# Binding a helix-turn-helix domain from Lactobacillaceae

The site on this Lactobacillaceae helix-turn-helix domain-containing protein posed a mixed chemical problem. Its helices and loops set aromatic and aliphatic side chains among many charged ones, so a binder had to cover nonpolar surface while accommodating the charges beside it. All structures and binding outcomes here were predictions drawn from modeled interfaces, not measurements.

Target sequence: MDDAEKYLRTRSQQDPEFASDYKQAKLNQQLGYAVWQLRNDMGLSVKDFAVKIGQTEQEVSAMEDGSKELTVKELAQIAEKTQRKINFQFS

Starting binder, 67 residues in three helices: SSEKELIQFLLLFERASAGLSAGLSPDAREELIEMIKKYAERFKKNPSADEINFAAIEKAIKELLKQ

Backbone model:
């Protein structure tokens, strides 16, 4: 187990507010990774992808690195502009 | 807050480590590494109270770059 994973788990056990932020950050990372994969699958630069989905390069970068909380509306817009379908499940 | 950005960085770093193990294409690998470097530089410009976390981050980035 690497040092980063141990740190995150230990702090989450010690601090409920940290645990809440951690859970939100995990979701943001999952969605950001999906956006990054979509852009790479399309072979587009950040600039060209931003134009395609009607966003700034700064917004796209924030989506992809997980620093932005993506809304359902934003996900739907990305899917529409890239002609993709959104699938998810609770597990 | 700086703590939220630390959490986001550590998760991004774990994503990069998993991707390197999964055998990303060379272009995707390079892009992911650059994303981590860019995110880590934001921490250096915004000093927070947790020096142990910055030292661990710096060590982890150095180990990642050796791969």
């Amino acid at each position: 187990m690497d040092d980063a994973e141990k740190y995150l788990r230990t702090r989450s056990q010690q601090d409920p507010e940290f645990a809440s932020d951690y859970k939100q950050a995990k979701l943001n990372q999952q969605l950001g990774y999906a956006v990054w994969q979509l852009r790479n699958d399309m072979g587009l630069s950040v600039k060209d992808f931003a134009v395609k989905i009607g966003q700034t390069e700064q917004e796209v970068s924030a989506m992809e690195d997980g620093s932005k909380e993506l809304t359902v509306k934003e996900l739907a817009q990305i899917a529409e502009k890239t002609q993709r379908k959104i699938n998810f499940q609770f597990s | 807050s700086s703590e939220k950005e630390l959490i986001q960085f550590l998760l991004l770093f774990e994503r990069a480590s998993a991707g390197l193990s999964a055998g990303l294409s060379p272009d995707a690998r390079e892009e992911l590494i650059e994303m981590i470097k860019k995110y880590a530089e934001r921490f250096k410009k915004n000093p927070s109270a947790d020096e142990i976390n910055f030292a661990a981050i710096e060590k982890a980035i150095k180990e990642l770059l050796k791969q």

Each round made its replacements on the best design so far. Residues belong to the binder unless marked as the target's.

## Round 1: L12N/S17K/A28Q

L12 lay against target Q29 and D65, A28 met target W36, and S17 had no steady partner. Against the starting design, this variant likely lost on binding, and it was dropped. It could not be placed reliably on the target, so contacts offered no explanation.

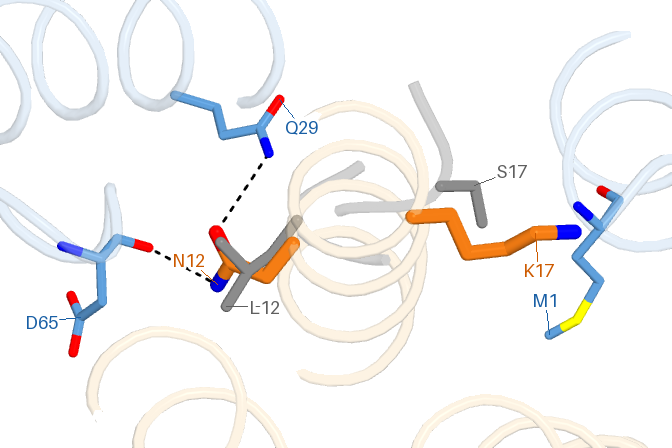
L12N and S17K near target M1, Q29 and D65, with old side chains gray, new ones orange and target residues blue. Throughout, dashed lines are the polar contacts of just the one model drawn; the description keeps to bonds found in a majority of the models.

## Round 2: E14L/A28Q/A56L

E14 sat beside the like charge of target E5, A28 met target W36, and A56 made no lasting contact. With these replacements included, the binder was predicted to outbind the starting design, and all were kept.

L14 covered target M1, A4 and E5, L56 reached target Y7, and Q28 stayed on target W36. K59 also gained a salt bridge to target D3. Relieved repulsion and added nonpolar contact probably both helped.

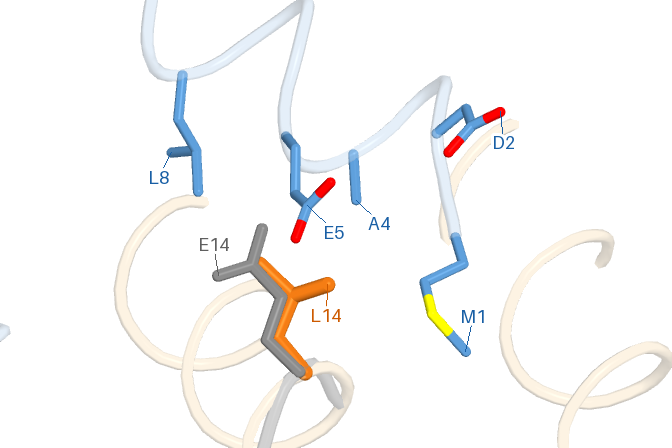
E14L among target M1, D2, A4, E5 and L8.

## Round 3: L14I/L56S/E63D

L14 covered target M1, A4 and E5, and L56 touched target Y7. E63 hydrogen-bonded to the backbone of target M1, close to the like charge of target D3. Under this variant, the modeled interaction was disfavored, and nothing was kept.

I14 retained the same partners, but S56 and D63 fell out of contact and the K59 salt bridge disappeared. The shorter side chains were the likelier cause.

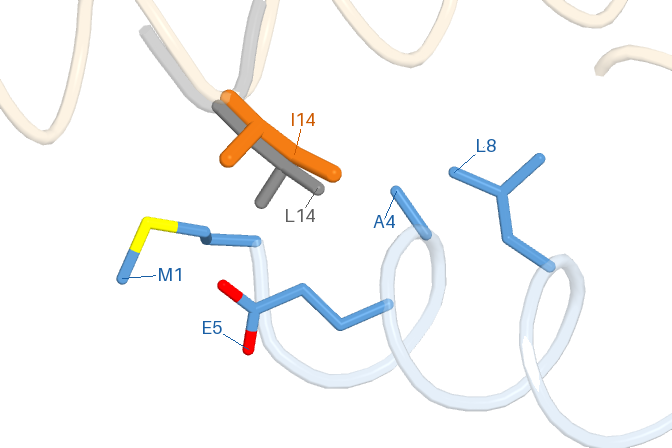
L14I beside target M1, A4, E5 and L8.

## Round 4: Q8A/E34D/Y39A

Q8 made a backbone hydrogen bond with target Q29, Y39 rested on target D65 and S67, and E34 had no partner. Here the replacements kept predicted binding about steady and were not adopted.

The backbone bond survived in A8, while A39 lost its contacts, suggesting that the tyrosine ring contributed little.

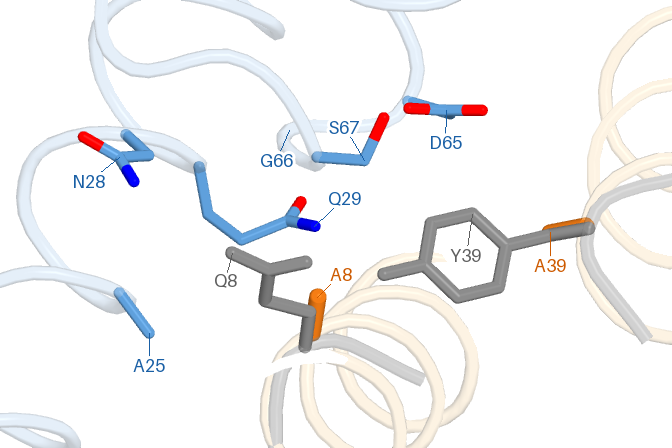
Q8A and Y39A near target Q29, D65, G66 and S67.

## Round 5: E3R/F13Y/N53E

E3 formed a salt bridge with target R11 but lay near acidic target D15. F13 touched target M1 and A4, and N53 grazed target Y7. Between this variant and the best design so far, the better predicted binder was the variant, which was carried forward.

R3 lay along target F18 and formed salt bridges with target E17 and D21. Y13 hydrogen-bonded to target D2, while E53 had no partner. A better match to the target's acidic groups probably explained the gain.

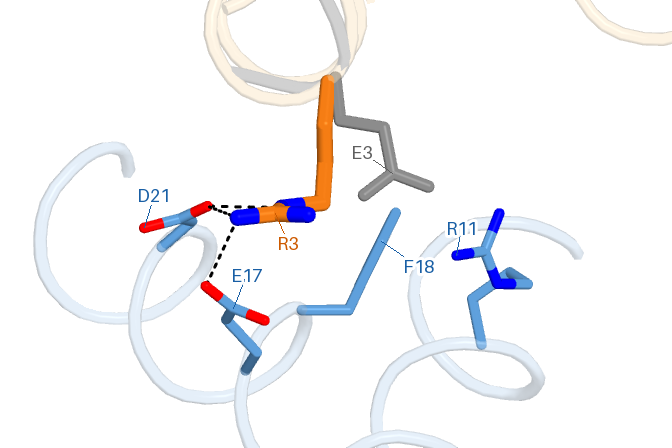
E3R among target R11, E17, F18 and D21.

## Round 6: L10A/Q28V/L56F

L10 nestled among target A4, Y7 and L8, Q28 met target W36, and L56 touched target Y7. Taking on these replacements brought a large predicted loss of binding, so they were discarded.

A10 reached only target L8, F56 traded target Y7 for A4, and V28 stayed on target W36. Uncovering target Y7 from both positions plausibly did the damage.

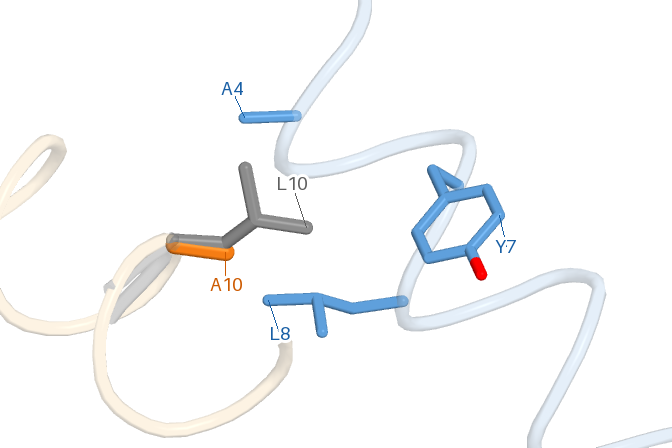
L10A facing target A4, Y7 and L8.

## Round 7: P26E/L32V

In helix 2, P26 had no target partner and L32 leaned on target W36. Against the best design so far, P26E/L32V likely won on binding, and both were kept.

V32 still met target W36, and E26 touched nothing on the target. L24 left target W36, and E31 no longer sat near the like charge of target E64. A small resettling of helix 2 may have helped, but the contacts gave no clear reason.

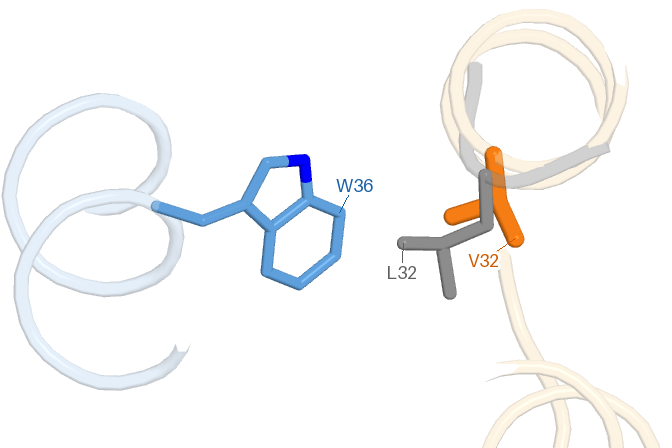
L32V beside target W36.

## Round 8: L12N/A18E/K37R

L12 lay against target Q29 and D65; A18 and K37 had no steady partners. With these replacements included, the binder was expected to fall far behind the best design so far, which stood.

N12 hydrogen-bonded to the backbone of target D65 but left target Q29, and R42 lost its salt bridge to target D65. E18 and R37 made no contact. The new bond may have been a poor substitute for leucine's nonpolar bulk.

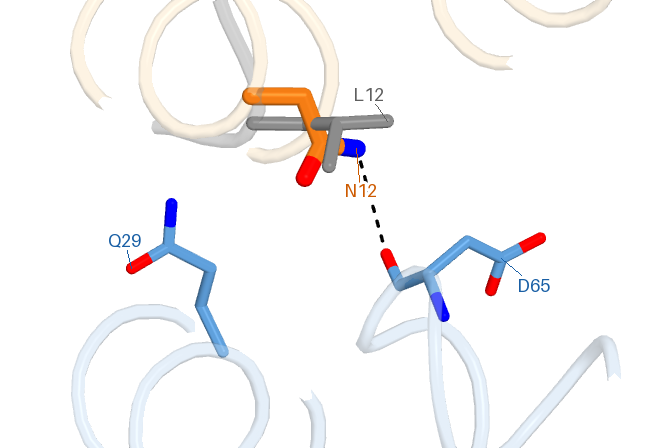
L12N near target Q29 and D65.

## Round 9: Q8A/I52E

Q8 only brushed target A25, Q29, G66 and S67, and I52 had no steady partner. Under this variant, the predicted interaction was essentially unaffected, and the design stayed as it was.

A8 skimmed target Q29 and G66, and E52 grazed target Y7. Both positions appeared peripheral.

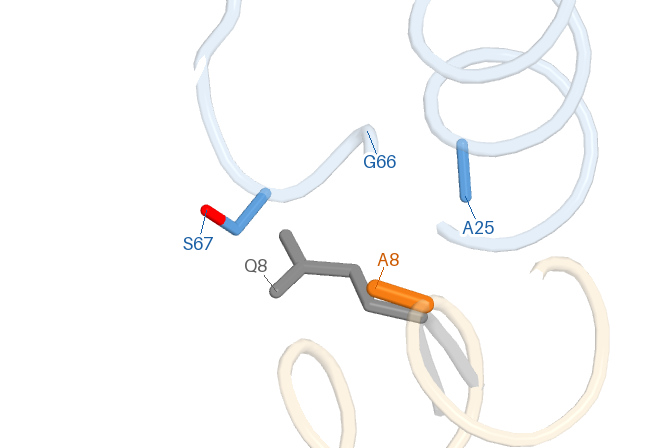
Q8A near target A25, G66 and S67.

## Round 10: A18E/I33K/P47G

A18 in helix 1, I33 in helix 2 and P47 in a loop all lacked steady target contacts. Here the replacements sharply lowered predicted binding and were rejected.

None of the new residues engaged the target. V32 left target W36, while E53 gained polar bonds to target Y7 and R11. These shifts did not explain the loss; the new charges or the flexible glycine may have unsettled the binder's fold.

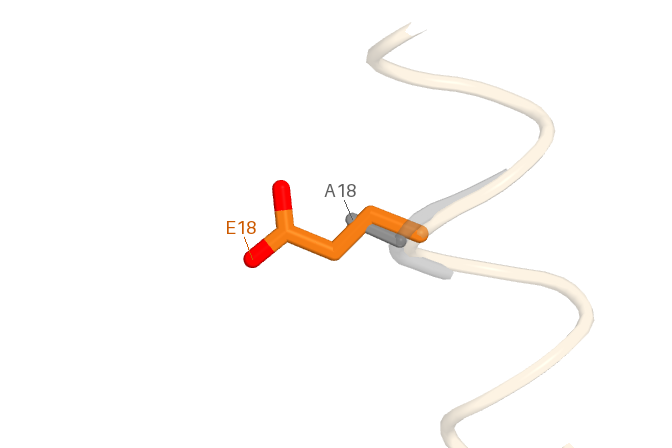
A18E, with no target residue close enough to draw.

## Round 11: K4I/L12K

K4 touched target D21, and L12 lay against target Q29 and D65. Between this variant and the best design so far, the latter was by far the better predicted binder and was retained.

I4 still touched target D21. K12 gained a salt bridge to target D65 and a hydrogen bond to target S67, but both it and R15 lost interactions with target Q29. Even a complementary charge seemed unable to replace leucine, though K4I may have contributed.

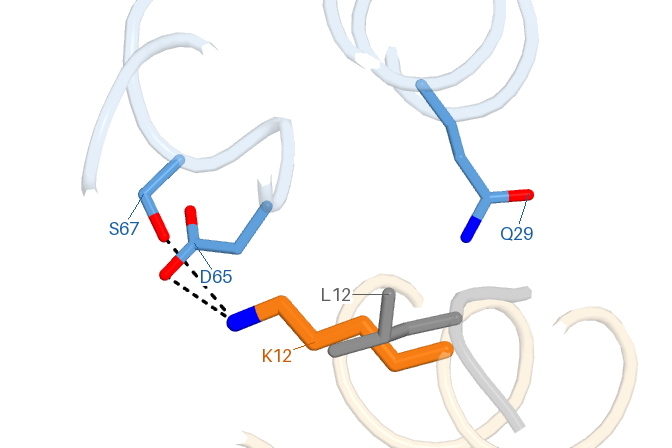
L12K among target Q29, D65 and S67.

## Round 12: R3W/M35R

R3 formed salt bridges with target E17 and D21, and M35 rested on target E64 and D65. Taking on R3W/M35R brought a predicted loss of binding, so neither was kept.

W3 spread over target R11, E17, F18 and D21, with a hydrogen bond replacing the salt bridges. R35 paired with target E64 and D65 but approached positively charged target R39, and E31 and V32 lost interactions with target W36. These costs apparently outweighed the new pairings.

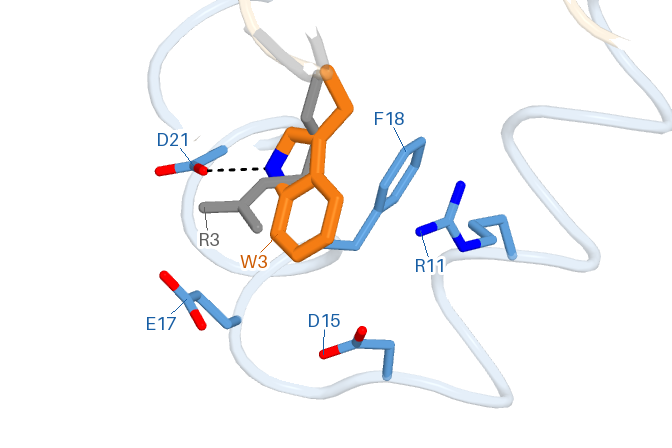
R3W among target R11, D15, E17, F18 and D21.

## Round 13: I7R/Y13E/Y39W

I7 sat among target L8, F18, D21 and Y22. Y13 hydrogen-bonded to target D2, and Y39 touched target D65. Against the best design so far, this variant likely lost heavily on binding, and it was dropped.

No reliable bound arrangement emerged. Arginine in a largely nonpolar pocket and glutamate beside target D2 were both plausible culprits.

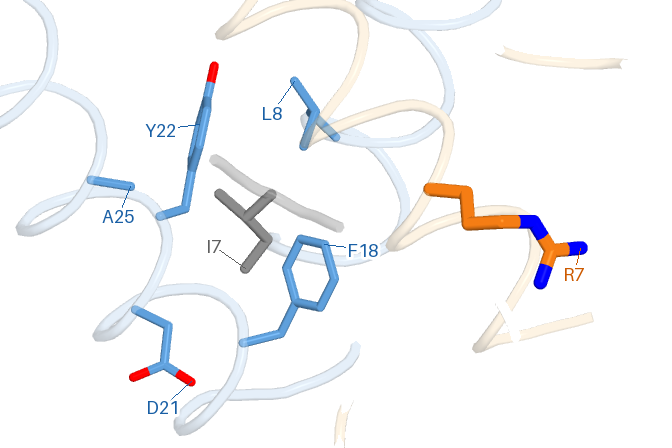
I7R near target L8, F18, D21 and Y22, with the variant laid onto the earlier design's pose.

## Round 14: L12N/G19V/N46A

L12 lay against target Q29 and D65, while G19 and loop residue N46 had no partners. With these replacements included, the binder was predicted to underperform badly, and none was kept.

N12 hydrogen-bonded to both of leucine's partners, V19 reached target Y33, and A46 made no contact. However, Q28 left target W36 and M35 left target E64, suggesting a looser helix 2.

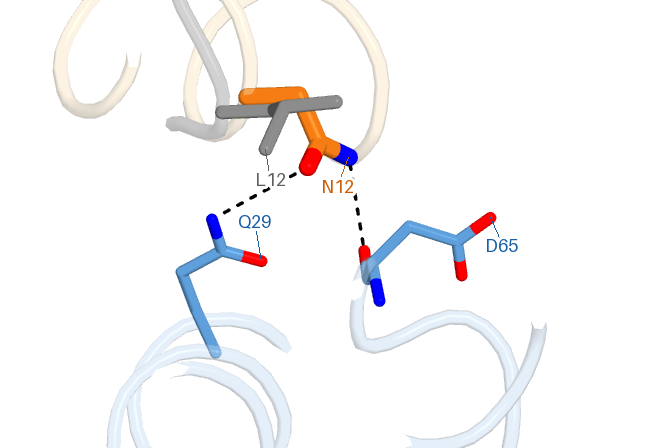
L12N beside target Q29 and D65.

## Round 15: L12N/G19V/I52E

L12 again began against target Q29 and D65, with G19 and I52 out of contact. Under this variant, the modeled interaction was disfavored, and the best design so far stood.

N12 and V19 repeated their round 14 contacts and E52 made none, while Q28, E31 and V32 lost interactions with target W36. The predicted loss was milder than in round 14, hinting that N46A had carried its own cost.

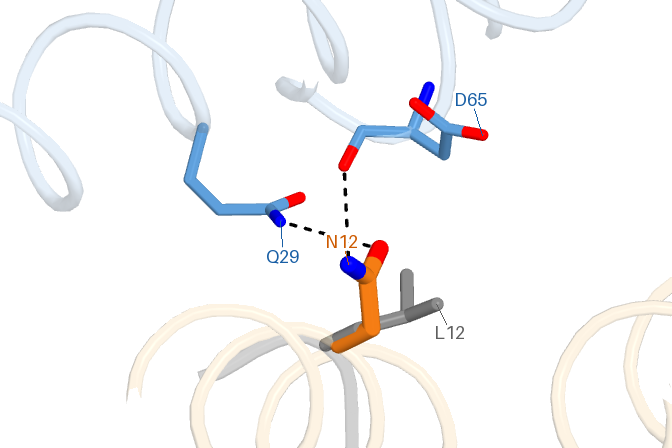
L12N with target Q29 and D65.

## Round 16: L12N/S17K/A18E

Of these helix 1 residues, only L12 touched the target, at Q29 and D65. Here the replacements greatly lowered predicted binding and were discarded.

K17 gained a salt bridge to target D2, N12 held only target D65, and E18 had no partner. As in round 8, which shared L12N/A18E, M35 left target E64 and R42 lost its salt bridge, pointing toward that pair.

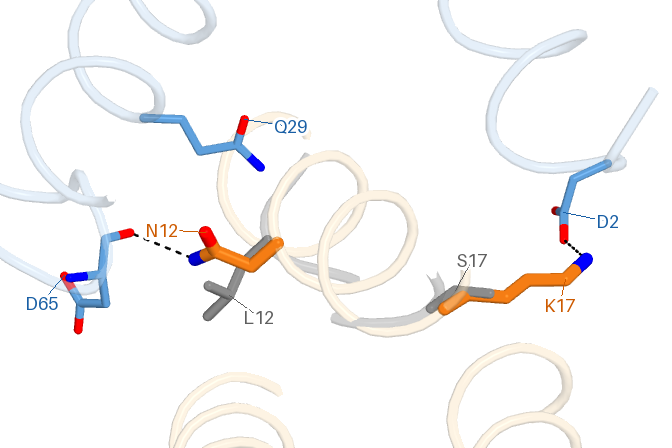
L12N and S17K near target D2, Q29 and D65.

## Round 17: R3N/E31W/Y39K

R3 paired with target E17 and D21, and Y39 touched target D65. E31 hydrogen-bonded to target W36 and formed a salt bridge with target R39. Between this variant and the best design so far, the latter was much the better predicted binder and was retained.

N3 kept only target F18, K39 lost contact, and W31 lay against target Q29, Y33 and W36 in a shifted pose. Lost salt bridges and tryptophan's bulk probably dislodged the binder.

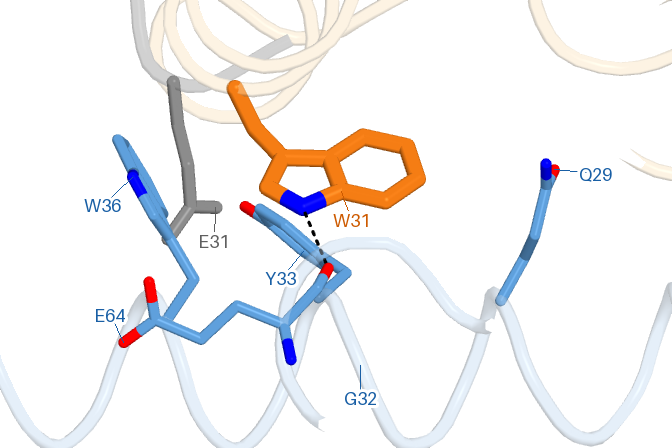
E31W near target Q29, Y33, W36 and E64, with the old binder laid onto the new pose.

## What the predictions favored

The best design overall came from round 7 and carried E3R/F13Y/E14L/P26E/A28Q/L32V/N53E/A56L. Its interface was modeled with confidence, and its predicted binding was far better than the starting design's.

Final sequence: SSRKELIQFLLLYLRASAGLSAGLSEDQREEVIEMIKKYAERFKKNPSADEIEFALIEKAIKELLKQ

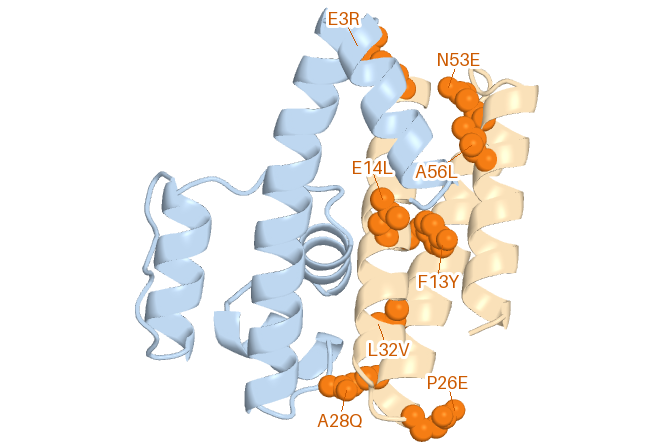
The final complex, with the target pale blue, the binder pale orange and side chains that differ from the start as orange spheres.

No replacement was tested alone, so preferences at single positions remained inferences. The predictions favored an aliphatic core on helix 1, with I7, L10, L11 and L14 covering target A4, Y7, L8, F18 and Y22, helped by L56 from helix 3. They also favored L12 against target Q29 and D65: every variant with asparagine or lysine there fell behind.

Around that core, the favored designs offered positive charges or hydrogen-bond donors to the target's acids: R3 to target E17 and D21, Y13 to target D2, K59 to target D3 and R42 to target D65. On helix 2, Q28, E31 and V32 gathered around target W36, with E31 also pairing with target R39 and neutral M35 lying over target E64 and D65. Positions 8, 34 and 52 appeared tolerant, as did alanine at 39.

The predictions argued against acids at 3 and 14, charge at 7, alanine at 10, tryptophan at 31, and serine or phenylalanine at 56. Every variant carrying A18E also fared badly, although that position never touched the target. New polar bonds did not rescue variants that gave up nonpolar contact elsewhere.